Designing a minibinder for a Nocardia nuclear transport factor 2 family protein

The target is a nuclear transport factor 2 family protein from Nocardia, or possibly one domain of it.

Target sequence: MAHSDRVEAYYELTQAKAQYCYNLDARDWGALAELMTEDVEFDVGDGDPRIPVLYGVENAIRMLRVSLAGSRSVHQVHTPLIDLDGDEARVVWTMHDRVIWEDGRSRTGYGHYRERWVRAEREWKLASLRLTRLITDLDRAPVTIYDMGDWTTRSTADI

Starting binder sequence: MSEIEIDVSIDDPPAFEGDYVGAVYVHVNVDGQLVFVLFGLKKNGELKLKGPFQSSNKKLPLTEEELIEIAEEAAEEYIEEENK

Backbone model:
Amino acid sequence: MAHSDRVEAYYELTQAKAQYCYNLDARDWGALAELMTEDVEFDVGDGDPRIPVLYGVENAIRMLRVSLAGSRSVHQVHTPLIDLDGDEARVVWTMHDRVIWEDGRSRTGYGHYRERWVRAEREWKLASLRLTRLITDLDRAPVTIYDMGDWTTRSTADI
Amino acid sequence: MSEIEIDVSIDDPPAFEGDYVGAVYVHVNVDGQLVFVLFGLKKNGELKLKGPFQSSNKKLPLTEEELIEIAEEAAEEYIEEENK
């Protein structure tokens, strides 16, 4: 595989995952769904037997909506490990998230997203995601939450 | 004939929006196809559907509405038994 193909895929995949995190934290469920295949496999149970692997974008989005309802969050990913095979990529992101619910509960998590992405017509879409947590802090307090204005309407187009 | 197996469990509420005192997990296995239906349990005993979540790409022999009805009945029965 040529160097230019790998560099291009690296750029495209990092942009796609950055957009995923941005849309998720903005609660833009429509835009988030557009980054997934219709038949996405979605495993966010982290070994909890009550939450199996989910199938389909509608189910993935519904789980995220339910899990994050009444919260503010920040999801971050860092430099990935990428195994590129043509129009398919297996990607491991180190991830960090912080979620704070209106009732004062919170979760801070550190772990990995283990994903498969597929490309069609120069567009990468998430085909599977498995969340594994290495460290979870629950109910850390106190916190300061700043009013950052309406950031949810911003993108790189604002710059 | 479809083979239907149901398992119900209740746990402390996750951080749901609204005023919930529990989460009710209903796992429905229809001919080997797993569907998970989640309800929030309110203080007054009401169940609020959070959604069915399918964990198979195969079409179920039940409509979503039929599945939700089966799951809600199972959840209500389980809660009634726990209150004895």

All structures and binding effects described here come from computation rather than measurement.

What happens when the starting binder takes the replacements F36->N, Q54->M and S56->A?

Prediction: Predicted affinity decreases sharply, and the starting design remains the baseline. In that design, F36 on strand 3 rests against target P52 and M63, the Q54 backbone hydrogen-bonds to target Y55 and N59, and loop residue S56 grazes target Y55. The variant cannot be placed reliably. Putting a small polar amide against a nonpolar patch is a plausible cause, though the three replacements are not separated.

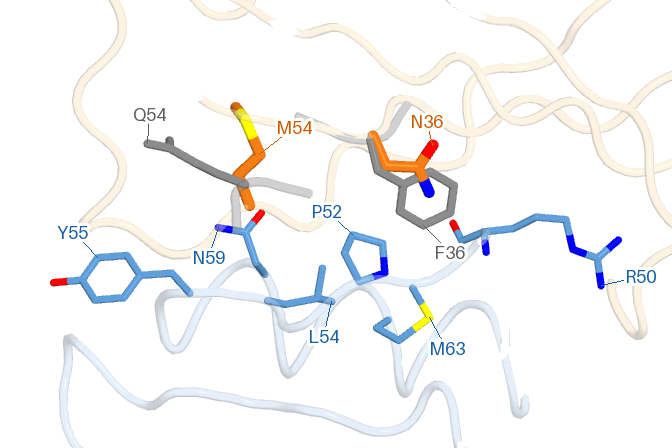
F36->N and Q54->M, overlaid on the earlier pose, with old side chains gray, new ones orange, and target residues including P52, Y55 and M63 blue. These views use one predicted model apiece and draw its polar contacts as dashes; a bond that most other predictions lack is treated as absent in the text.

How does the binder respond to H27->D on strand 2?

Prediction: There is a large decrease in predicted affinity. Histidine lies against target R50 and hydrogen-bonds to its backbone, whereas the aspartate variant has no dependable pose. A negative charge might seem suited to an arginine, but aspartate is shorter, lacks a ring and normally cannot donate a hydrogen bond, so it probably cannot reproduce the histidine's fit.

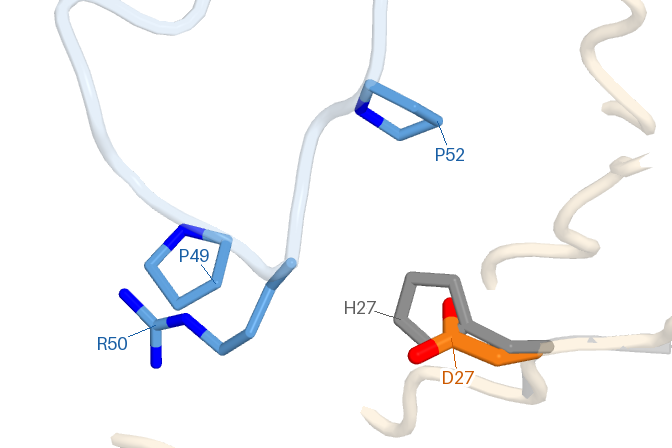
H27->D, overlaid on the earlier pose, beside target P49, R50 and P52.

What does the binder replacement S56->A do by itself?

Prediction: Predicted affinity increases, and this variant becomes the baseline. Serine and alanine both only brush target Y55, so the contacts leave the gain unexplained. The result does suggest that the first variant suffers from its other replacements.

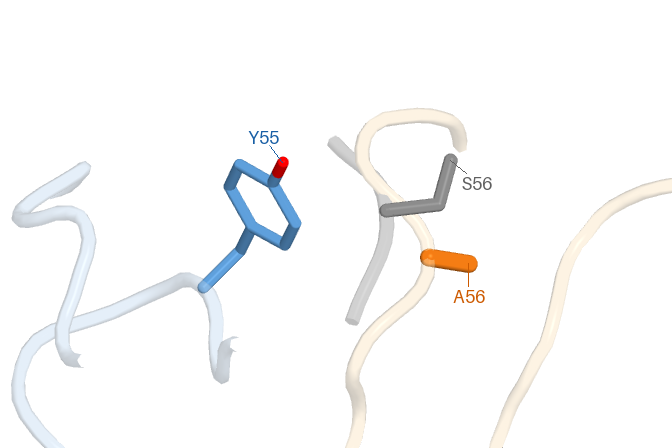
S56->A beside target Y55.

What if the binder, now carrying A56, takes A15->M, E17->I and F36->Q?

Prediction: Predicted affinity decreases greatly, and none is kept. In the baseline, loop residue A15 sits against target W101 and hydrogen-bonds to it through the backbone, E17 meets target A69, and F36 covers target P52 and L54. No trustworthy pose emerges for the variant. A polar amide at position 36 again accompanies a steep loss, hinting that the aromatic ring matters, although the bulkier residue at 15 or the change at 17 could contribute.

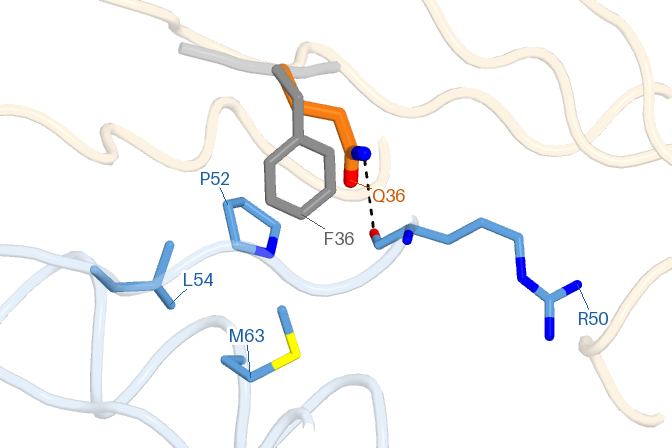
F36->Q with target R50, P52, L54 and M63.

How does H27->Q compare with the baseline binder?

Prediction: It brings a steep decrease in predicted affinity, so H27 stays. The histidine's packing and hydrogen bond at target R50 give way to an uncertain binding mode. Glutamine can donate hydrogen bonds, yet it fares badly as aspartate does, which suggests that the ring's shape and bonding geometry matter more than polarity alone.

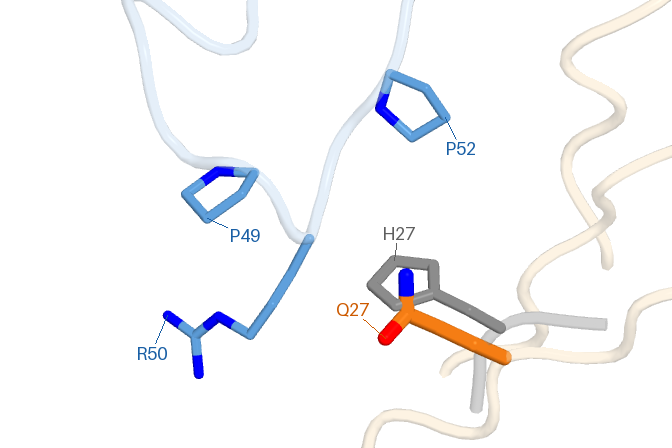
H27->Q near target P49, R50 and P52.

What comes of combining E17->A, Q54->K and N57->R in the binder?

Prediction: Predicted affinity increases, and all three enter the baseline. Loop residue R57 keeps the asparagine's contact with target Y55 and adds a salt bridge to target E41. On strand 4, K54 preserves the backbone hydrogen bonds to target Y55 and N59, while A17 touches target W101 in place of A69.

Elsewhere, binder Y25 gains contact with target I51, binder F36 meets target M63, and binder S55 hydrogen-bonds to the target V53 backbone, though binder A15 loses its packing against W101. A long, positive side chain reaching an acidic residue is an appealing explanation, but no single replacement can be credited from this variant.

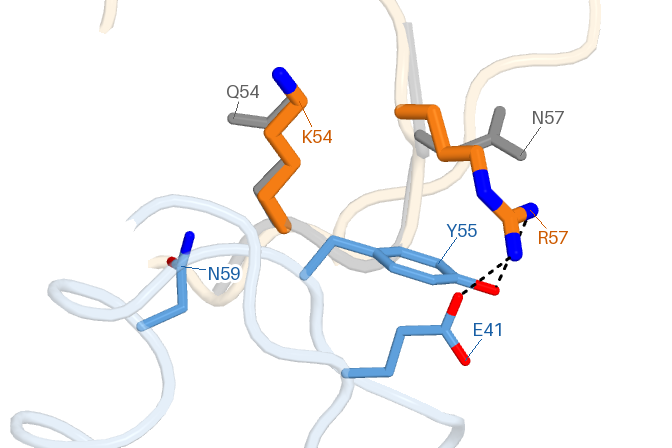
Q54->K and N57->R with target E41, Y55 and N59.

What is the effect of A56->T in the binder loop after strand 4?

Prediction: An increase in predicted affinity carries T56 into the baseline. Like alanine, threonine makes only glancing contact with target Y55. Its branched side chain may favor a useful loop shape, but no new contact accounts for the improvement.

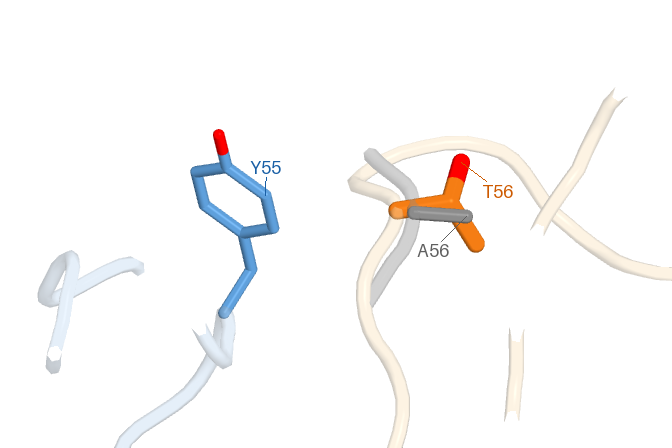
A56->T next to target Y55.

What does I10->S do on the binder's first strand?

Prediction: Predicted affinity is essentially unchanged, and I10 is retained. Both side chains lie at the fringe of the interface, scarcely reaching target R50. That may be why exchanging a hydrophobic residue for a small polar one matters so little here.

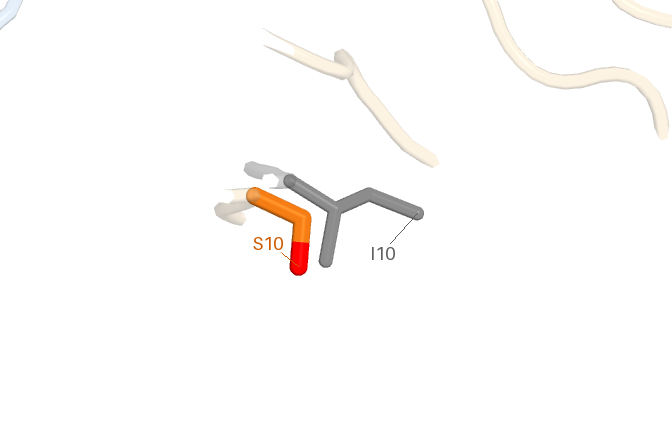
I10->S, with no target residue close enough to be drawn.

How does the binder fare with R57->A?

Prediction: Predicted affinity decreases, so arginine stays. Alanine still lies against target Y55, but the salt bridge to target E41 disappears, as does the hydrogen bond from binder S55 to the target V53 backbone. This single replacement supports a contribution from R57, probably through the reach and positive charge that alanine lacks.

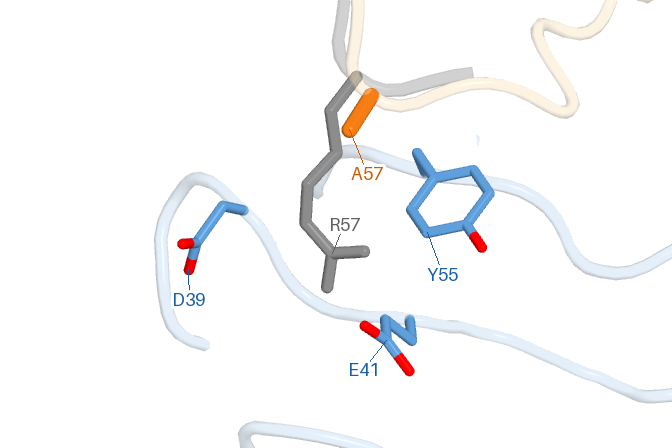
R57->A with target D39, E41 and Y55.

What about S55->A in the same binder loop?

Prediction: Predicted affinity holds about level, and the baseline keeps S55. Alanine maintains the contact with target P52 but has no hydroxyl to bond to the target V53 backbone. Meanwhile, a salt bridge appears between binder E64 and target R62. Either the serine's hydrogen bond is worth little or the salt bridge offsets its loss.

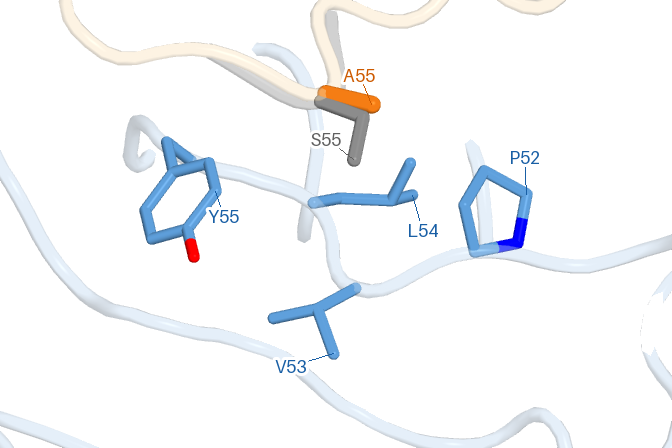
S55->A alongside target P52, V53, L54 and Y55.

What follows from the binder loop replacement A17->L?

Prediction: Predicted affinity increases, and L17 joins the baseline. Alanine touches target W101, yet leucine has no consistent target partner. Its neighbors change instead: binder A15 regains its packing against W101, and binder F16 gains contact with target S67. Backbone hydrogen bonding to target R105 shifts from binder P14 and F16 to A15. The benefit therefore seems indirect, perhaps arising from how the loop settles on the target.

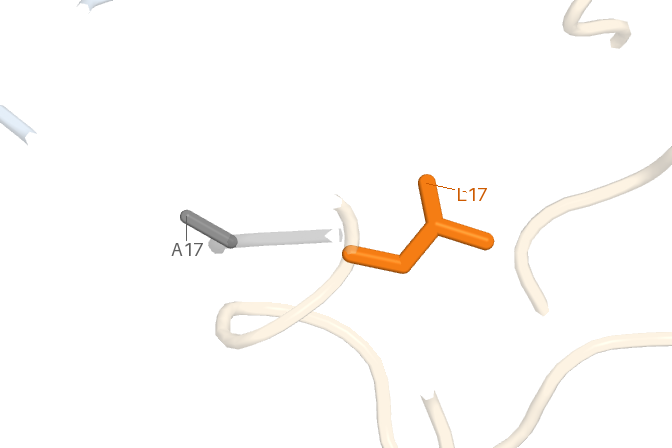
A17->L, with the old binder overlaid on the new pose and no target residue near enough to be drawn.

How does F53->Y on strand 4 affect the binder?

Prediction: Little changes in predicted affinity, and F53 remains. Phenylalanine nestles against target L54, R62 and M63, and tyrosine keeps those partners while also reaching target N59. The shared aromatic ring probably does the useful work, with the hydroxyl tolerated but adding no clear benefit.

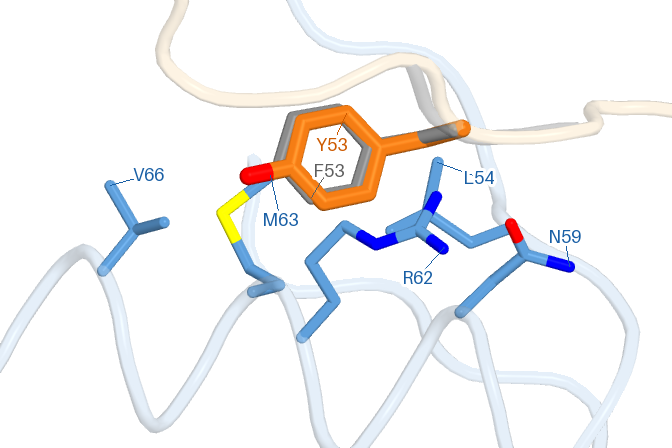
F53->Y among target L54, N59, R62, M63 and V66.

What happens with D11->N, F16->Q and D19->Y together in the binder?

Prediction: Predicted affinity decreases markedly, and the baseline stands. On strand 1, D11 forms a salt bridge with target R50; neutral asparagine still touches that arginine but substitutes a hydrogen bond. In the loop, F16 spans target V66, S67 and W101, whereas glutamine loses V66. Tyrosine at 19 removes a negative charge close to target D103 and hardly contacts that residue. Any relief from repulsion appears outweighed by the lost charge pairing, the lost hydrophobic packing, or both.

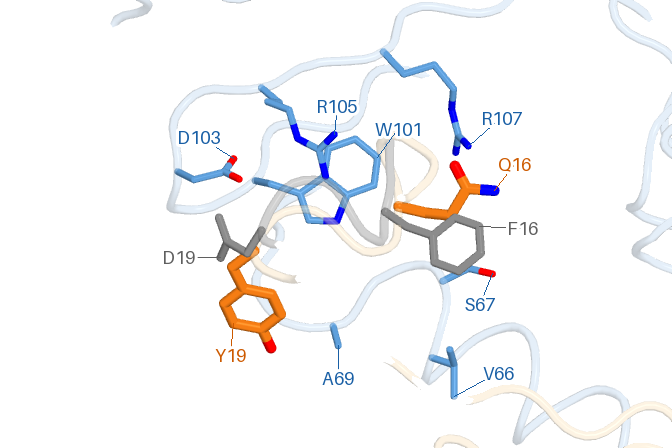
F16->Q and D19->Y with target residues including V66, S67, W101 and D103.

Where do A15->V, H27->M and F53->T leave the binder?

Prediction: The decrease in predicted affinity is large, and none is carried forward. In the baseline, A15 contacts target W101 and R105, H27 engages target R50, and F53 covers target L54, R62 and M63. The variant's placement is too uncertain to assign new contacts. Valine may crowd the loop, methionine cannot supply the histidine's hydrogen bond, and threonine offers much less nonpolar surface than phenylalanine. The loss agrees with the other H27 replacements, but cannot be assigned to that position alone.

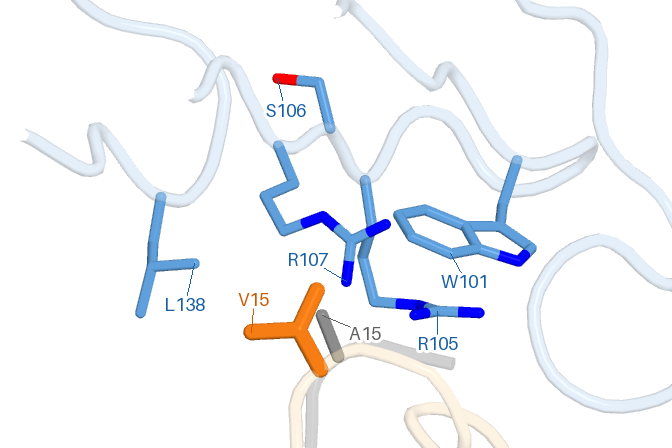
A15->V, overlaid on the earlier pose, near target residues including W101, R105 and L138.

What results from F16->P, K54->P and R57->N in the binder?

Prediction: Predicted affinity decreases substantially, leaving the baseline as it is. Proline at 16 keeps target W101 but trades target V66 and S67 for D103 and R105. At 54, the backbone hydrogen bonds to target Y55 and N59 give way to faint contacts. R57, which in this baseline bonds to target D39 and rests on Y55, becomes an asparagine that merely skims Y55. Binder P52 also loses its packing against target R62.

Proline has no backbone NH and fits poorly in strands, so disrupted pairing at position 54 is a likely contributor, though the other two replacements may share the blame.

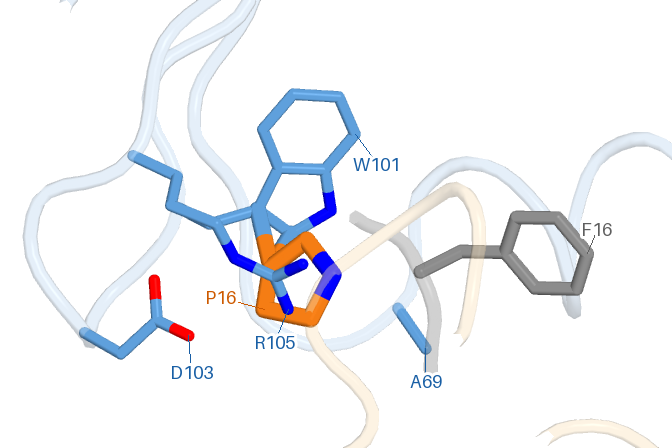
F16->P, with the old binder overlaid on the new pose, near target A69, W101, D103 and R105.

The best design overall carries E17->L, Q54->K, S56->T and N57->R, and its predicted affinity is far higher than that of the start.

Final binder sequence: MSEIEIDVSIDDPPAFLGDYVGAVYVHVNVDGQLVFVLFGLKKNGELKLKGPFKSTRKKLPLTEEELIEIAEEAAEEYIEEENK

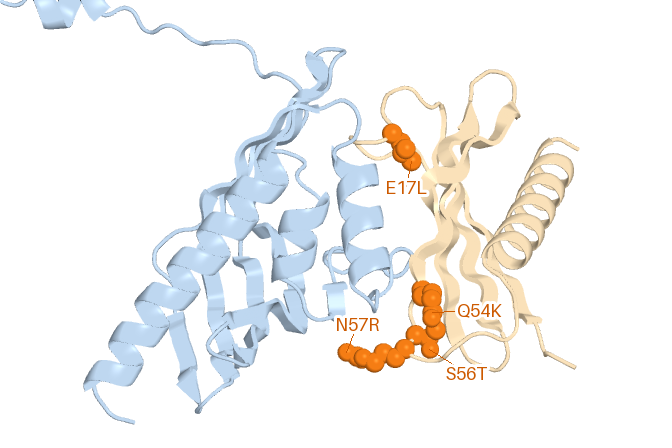
The final complex, with the target pale blue, the binder pale orange, and side chains that differ from the start as orange spheres.

What does this target want from a binder?

The predictions favor a sheet with an aromatic, largely nonpolar face: binder F36 against target I51, P52 and M63, and phenylalanine or tyrosine at 53 against target L54, R62 and M63. At target R50 they strongly favor histidine at binder position 27, with an acidic residue at 11 supplying a salt bridge. Position 54 appears to need a backbone that can pair with target Y55, and position 57 does best with arginine reaching target D39 or E41. Near target W101 and V66, the favored binder loop has a small A15 and an aromatic F16. Binder L17 and T56 help despite having little direct contact, while positions 10 and 55 tolerate the smaller or simpler side chains tried.

The predictions argue most directly against replacing H27 or shortening R57. They also discourage polar amides at 16 and 36, neutralizing D11, enlarging A15, removing the ring at 53, and proline at 16 or 54, although these cautions rest on variants with several replacements at once.